Scientist: The target is 6-carboxy-5,6,7,8-tetrahydropterin synthase from Ruminiclostridium.

Target sequence: MFEGFKLKYRLNAKHSLSNDAKNIHPHTFEISLLFEQLQLEKKVDLYSIDRIIENFLLLYQNKYLNDISPFNQLEPSIENMGNVFYEEFKVILHNEQLNLIQLEISETPLRVYLVSDRLMFSSIKLK

Starting minibinder: MKIVKARIRLLEDDDDDFLPAVAYVERDANGNITRARIEVIEDDDKTVYAFLFATARGIEDDEIVPATAFVRNKKTGEYRRVKATVRLDLED

Here is the predicted structure of the unmutated complex.
Amino acid sequence: MFEGFKLKYRLNAKHSLSNDAKNIHPHTFEISLLFEQLQLEKKVDLYSIDRIIENFLLLYQNKYLNDISPFNQLEPSIENMGNVFYEEFKVILHNEQLNLIQLEISETPLRVYLVSDRLMFSSIKLK
Amino acid sequence: MKIVKARIRLLEDDDDDFLPAVAYVERDANGNITRARIEVIEDDDKTVYAFLFATARGIEDDEIVPATAFVRNKKTGEYRRVKATVRLDLED
């Protein structure tokens, strides 16, 4: 049985894909983080975690992603954004004694890119 | 993914001090580093992270690699981006 927390965040940003740098696409990306405690006896301060994550996201908020690292060298596709943010949030949450299990990112409600180090969510292509 | 020692220097001022760090490296099938995540080991005032995304050429042992560091002030919780250089101490 898995027990953990899922927190959701919005990132307003713009990006251009590699085939047309002049077409700047503004999006509201939805980012979901699924994580568990490394120490089960300690209570998780979700307000503090929200503040930490939101403060980190300020580096990207309302930005043209193609101008900022690492997306100035790596196309800011939803897949690349998901992979990068997974790595960044894994570090940030680990410093708070939390283990990031899964990141989801979407630019529309109809399509979600998923990054996980576990198989528990591998059935997403069903239904 | 493998953990190696690293050093990171923040280029904010004339300060040339390297901060001790660890790097979590990913390699392709040929052994070339494709990504690295760098974290400064100990600092009471700040948390420092950096990421490397290798291009077609690899990253060599002790090579000075330009990077962007993300610095969190532990008092305020604010993040900033800082120009930096990273050196990885790969297996010898």

All structures and binding outcomes here are computed predictions, not assay results.

What happens with E26K, F53V and R72I in the binder?

Colleague: The variant scores below the parent, with no reliable binding position. E26K removes a negative charge near target E87, but valine may be too short to replace F53 against target P70, L74 and V84. R72 only grazes target I52. No change can be blamed individually.

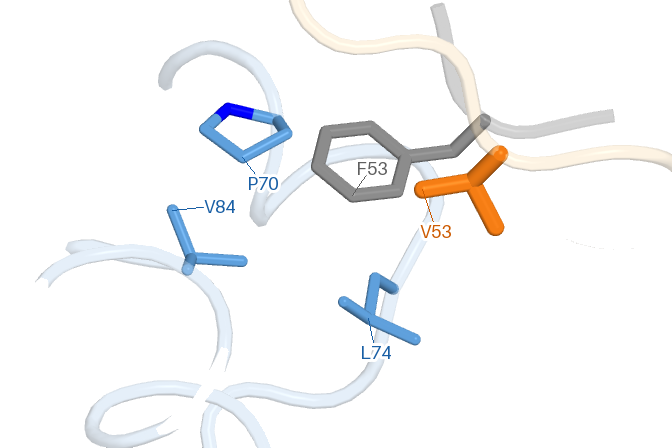
Binder change F53V beside target P70, L74 and V84, with the old side chain gray, the new one orange and target residues blue. Dashes in these pictures mark polar contacts in a single prediction; a bond that most other predictions lack is treated as absent in the text.

Scientist: What about R37Y, F70H, E78D and R81M?

Colleague: They are predicted to diminish binding, and the placement is uncertain. The parent's R37 forms a salt bridge with target E87, its F70 rests on target F56 and L59, and its R81 hydrogen-bonds to the backbone of that leucine. Tyrosine lacks the charge, histidine is more polar, and methionine cannot donate that bond.

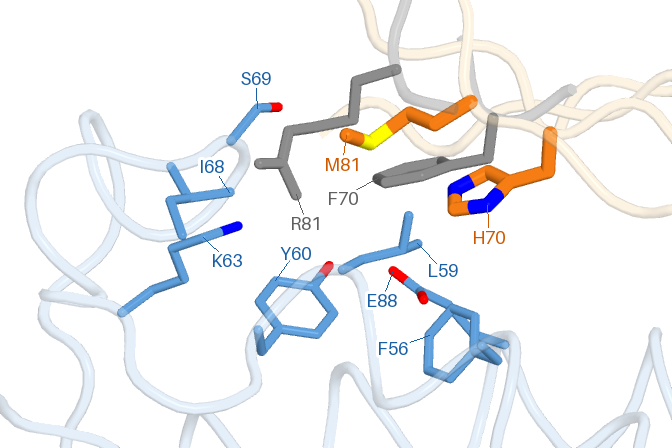
Binder changes R81M and F70H near target F56, L59, Y60 and I68.

Scientist: And F53K, G77S and R81P?

Colleague: These come out behind in the prediction, without a dependable pose. Lysine brings charge to F53's nonpolar patch, while proline removes R81's hydrogen bond and may distort the strand. G77 bonds through its backbone to target N55, which serine could also do in principle.

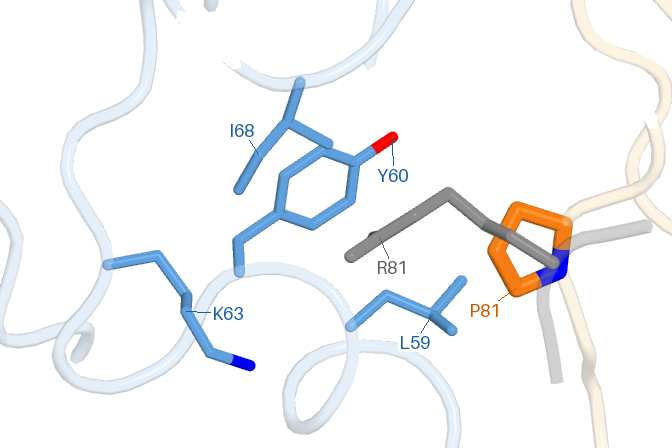
Binder change R81P near target L59, Y60, K63 and I68.

Scientist: How does Y49V do alone?

Colleague: It is expected to be a weaker binder, and no pose is convincing. The parent's Y49 lies against target V91 and I92. Valine is hydrophobic too, so the likely problem is its shorter reach.

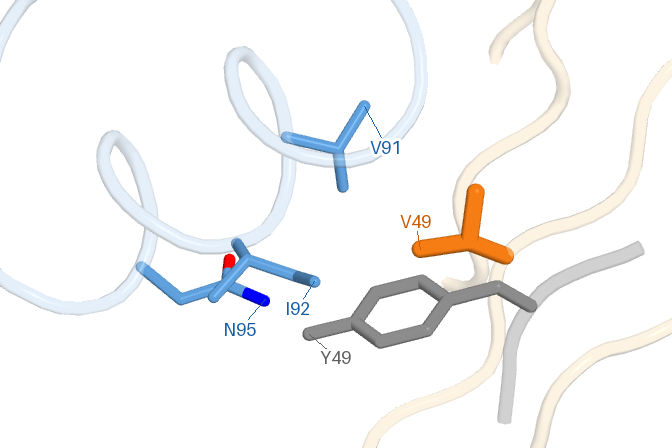
Binder change Y49V beside target V91, I92 and N95.

Scientist: Next, R35P, F53Y, Y79E and R80K?

Colleague: The set is predicted to be deleterious and leaves the pose unresolved. R35P takes away a salt bridge to target E87 and puts proline in a strand. Y79E swaps a ring lying on target N55, F56 and L59 for a charge, and F53Y adds a hydroxyl at a nonpolar patch. Any of these could contribute.

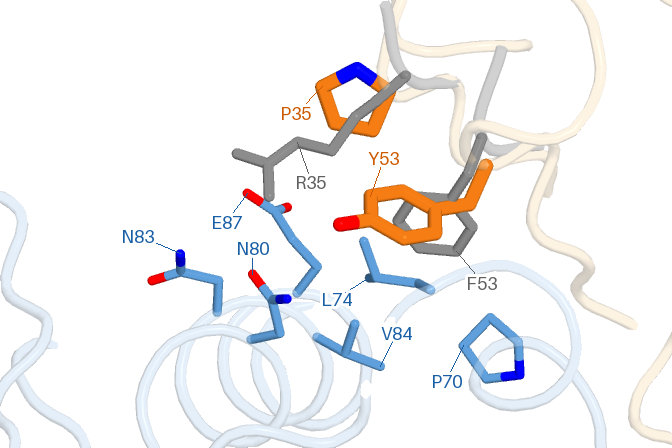
Binder changes F53Y and R35P near target P70, V84 and E87, with the variant laid onto the parent's pose.

Scientist: What do E26D, E39L, F51R and Y79A give?

Colleague: A design that scores below the parent and cannot be placed with confidence. Binder F51 packs against target E87 and E88. Arginine might suit their charges, but it gives up the flat ring, and Y79A removes a second ring, so lost packing is a plausible cause.

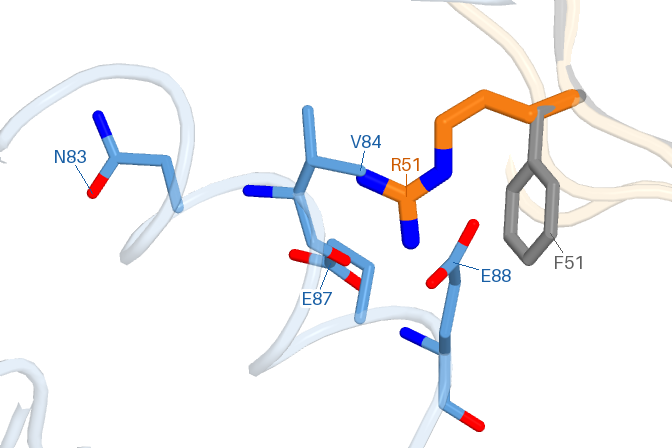
Binder change F51R near target V84, E87 and E88, with the variant laid onto the parent's pose.

Scientist: And R35L, F51N and T68L?

Colleague: They come out behind in the prediction, again with an uncertain pose. Leucine cannot make R35's salt bridge to target E87, asparagine offers less surface than F51, and T68L puts a larger, nonpolar group beside target S69.

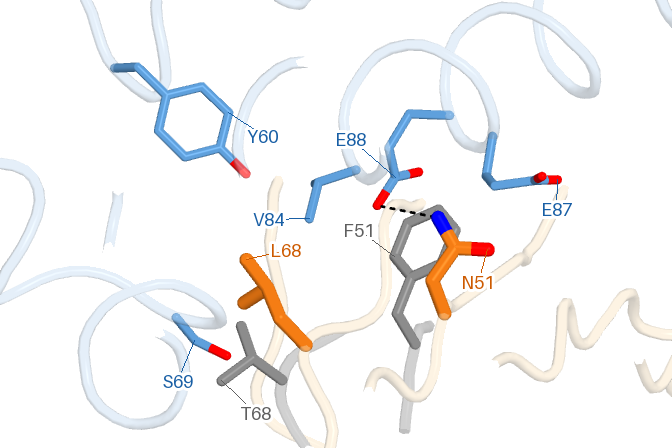
Binder changes F51N and T68L near target S69, E87 and E88.

Scientist: How about T47F, F53W and Y79F?

Colleague: They are predicted to boost binding greatly. F47 packs against target N95, which threonine only brushed. W53 keeps target P70 and V84 and trades L74 for E87. F79 retains target N55, F56 and L59 and adds I52 and I92. Broader nonpolar contact probably helps, though the three share the credit. This becomes the parent.

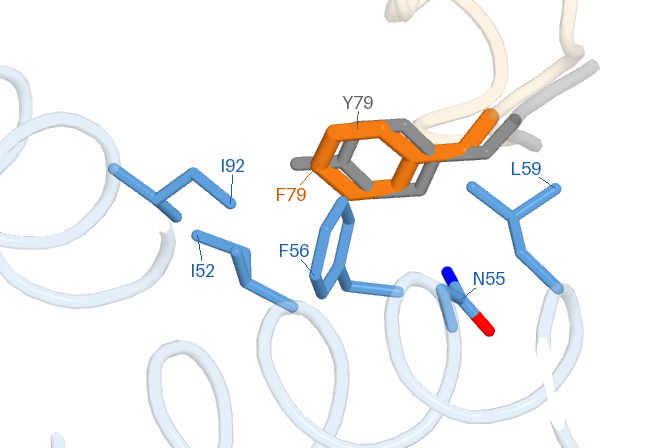
Binder change Y79F among target I52, N55, F56, L59 and I92.

Scientist: What follows from E26V, G58D and F79Y?

Colleague: The result scores below the new parent. Binder positions 26 and 58 make no lasting target contact before or after, while Y79 loses target I52. That suggests the hydroxyl suits this hydrophobic site poorly, although the other changes could act indirectly.

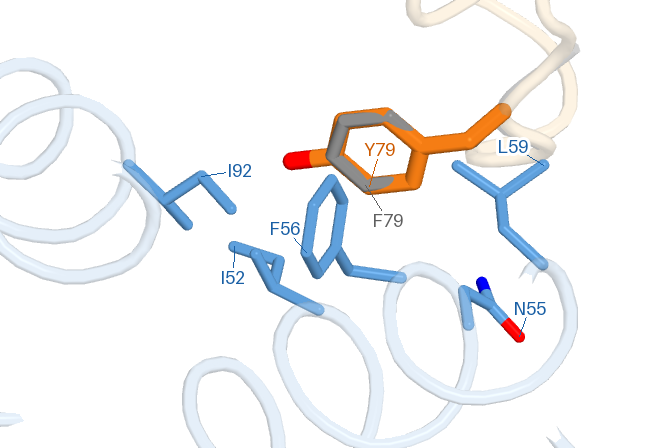
Binder change F79Y among target I52, N55, F56, L59 and I92.

Scientist: And W53Y by itself?

Colleague: It is predicted to be deleterious. Tryptophan packs against target P70, V84 and E87, whereas tyrosine only skims the first two. Binder R35 also loses its salt bridge to target E87. The larger double ring seems to fill this spot better in this parent.

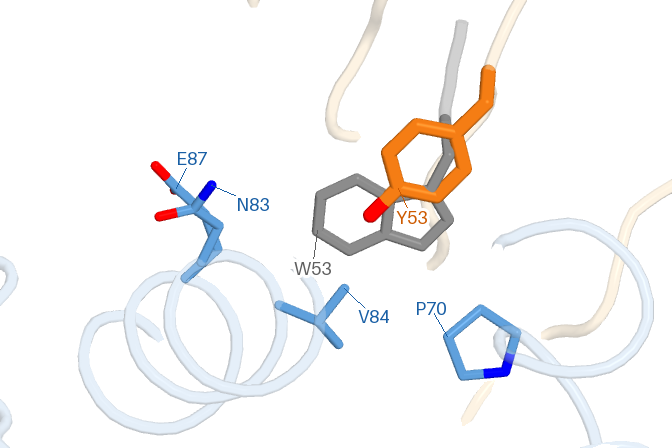
Binder change W53Y beside target P70, N83, V84 and E87.

Scientist: What does G77Y do?

Colleague: It comes out ahead in the prediction and is carried forward. The backbone hydrogen bond to target N55 survives, and the new ring contacts target S48, R51 and I52. Binder T76 gains a backbone bond to target R51, while Y49 loses hold of target N95. Tyrosine apparently uses surface that glycine leaves bare.

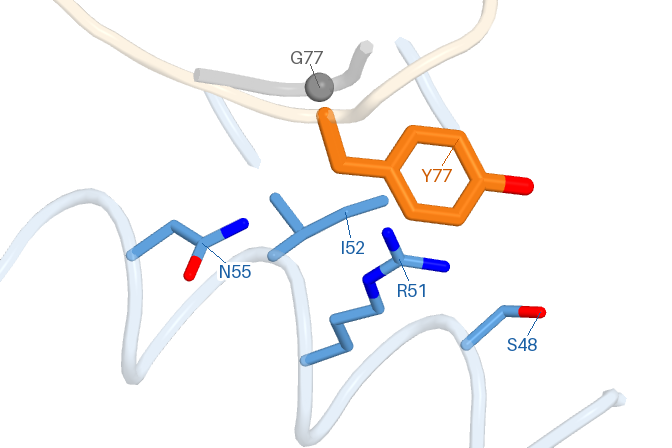
Binder change G77Y beside target S48, R51, I52 and N55.

Scientist: Then I41T, Y49F, Y77D and E91D?

Colleague: This is expected to be a stronger binder, and it becomes the parent. D77 forms a salt bridge with target R51, keeping the I52 contact and the backbone bond to N55. F49 covers target V91 and I92 as tyrosine did, and binder positions 41 and 91 make no steady contact. The new charge pair may explain the gain, but it is not isolated, and binder R37 loses its bridge to target E87.

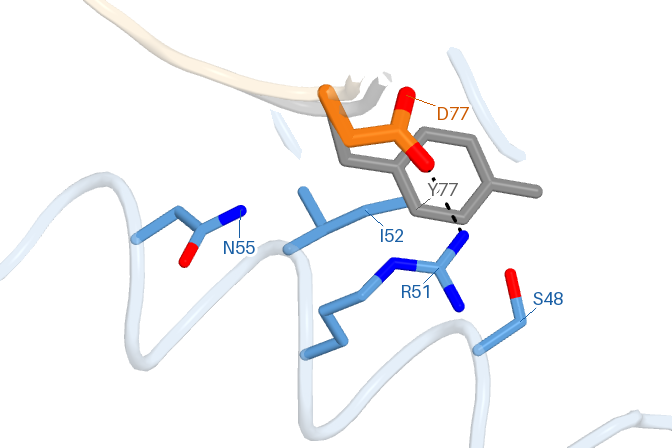
Binder change Y77D beside target S48, R51, I52 and N55.

Scientist: What about F47L, E78N and F79L?

Colleague: That variant scores far below the parent, and its pose is no longer reliable. The parent's F47 lies on target V91 and N95, and its F79 spans target I52, N55, F56, L59 and I92. Leucines may be too small to replace these rings. Binder E78 hardly meets the target.

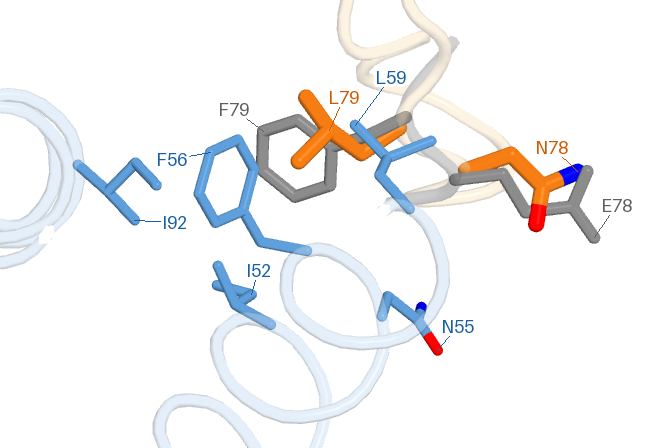
Binder changes F79L and E78N near target I52, N55, F56, L59 and I92, with the variant laid onto the parent's pose.

Scientist: And E39V, F51L and R72I?

Colleague: They are predicted to diminish binding sharply. Binder position 39 only grazes target V91 either way, but L51 loses the V91 contact that phenylalanine makes. In this parent, R72 packs against target I52 and pairs with E96, and isoleucine does neither. Those losses probably outweigh binder R37 regaining its bridge to target E87.

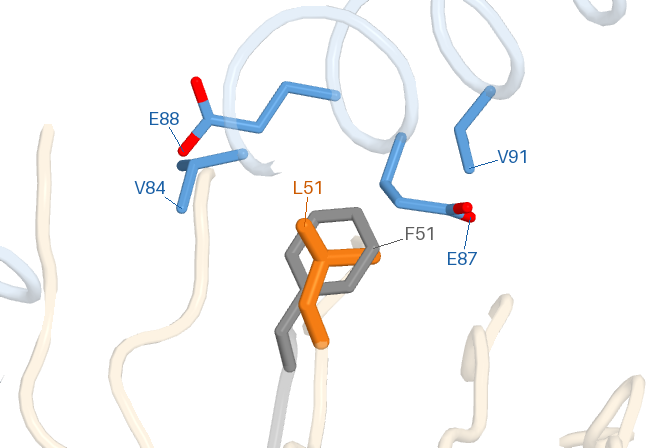
Binder change F51L beside target V84, E87, E88 and V91.

Scientist: How do F47V, F51I, W53Y and D92N fare?

Colleague: Together they are predicted to be neutral, so the parent stays. V47 keeps only target N95, I51 keeps only target E87, Y53 makes slight contact, and binder position 92 has no steady partner. However, binder R37 gains a bridge to target E87 and packing against K90, and binder E39 hydrogen-bonds to target H94. These may compensate, so shrinking those rings is not always costly overall.

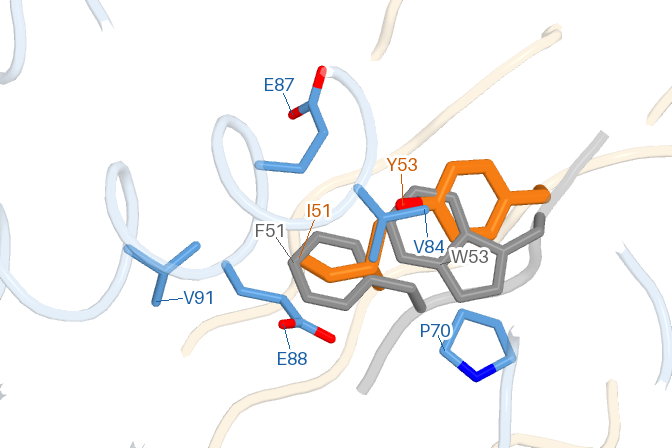
Binder changes F51I and W53Y near target P70, V84, E87, E88 and V91.

Scientist: What about F47L, F49Y, R72E and D77E?

Colleague: They come out far behind in the prediction. R72E turns the salt bridge with target E96 into a meeting of like charges, the likeliest cause. L47 also loses target V91, and Y49 trades target I92 for F56. Binder E77 preserves aspartate's contacts, including the bridge to target R51.

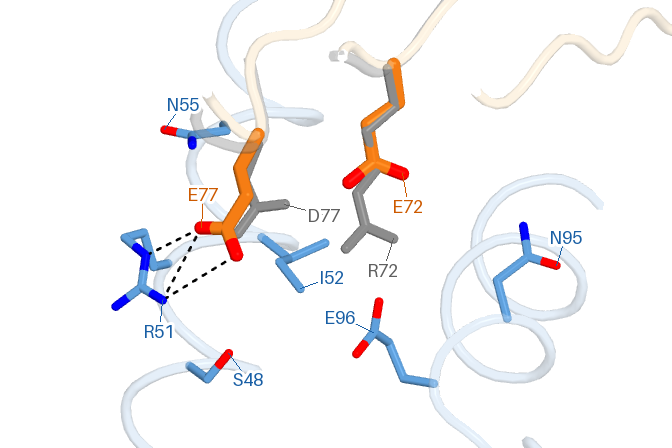
Binder changes D77E and R72E near target R51, I52, N55 and E96.

Scientist: And F49V, F70L, R72E and F79H?

Colleague: This is expected to be a much weaker binder, and it sits differently on the target. L70 moves from target F56, L59 and E88 to N83 and V84, while H79 leaves the hydrophobic patch to hydrogen-bond with target N80. V49 just brushes target P70 and L74, and E72 lies near another acid, target E75. Replacing three phenylalanines and reversing a charge probably removes too much of what holds the original pose.

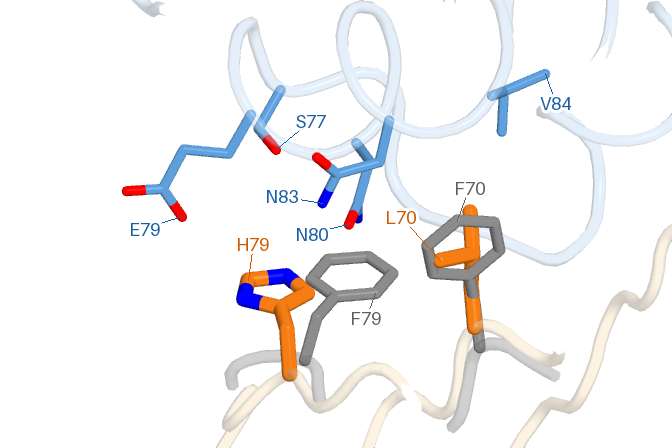
Binder changes F79H and F70L near target N80, N83 and V84, with the old binder laid onto the new pose.

Scientist: Which design is best overall?

Colleague: The parent carrying I41T, T47F, Y49F, F53W, G77D, Y79F and E91D. It scores far above the start, with a confidently predicted interface.

Its sequence is: MKIVKARIRLLEDDDDDFLPAVAYVERDANGNITRARIEVTEDDDKFVFAFLWATARGIEDDEIVPATAFVRNKKTDEFRRVKATVRLDLDD

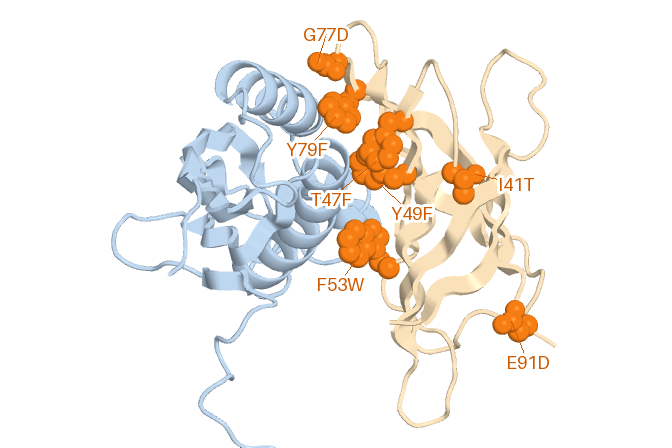
The whole final complex, with the target pale blue, the binder pale orange and side chains that differ from the start as orange spheres.

Scientist: So what does this target want from a binder?

Colleague: The predictions favor aromatic side chains spread across the target's helices. Binder F79 and F70 cover the patch around target F56 and L59, F49 covers target V91 and I92, and W53 reaches target P70 and V84. Binder F47 and F51 add packing around target V91, though smaller residues there are tolerated in one combination.

Around that core, they favor complementary charges, with binder R35 facing target E87, R72 facing target E96 and D77 facing target R51. Tyrosine also works at binder position 77, keeping the backbone bond to target N55. Binder T68 and R81 add hydrogen bonds to target S69 and the L59 backbone.

The clearest things to avoid are valine at binder position 49 and tyrosine alone in place of W53. Combined changes also argue against smaller or more polar residues at binder positions 70 and 79, and against losing the positive charge at 72.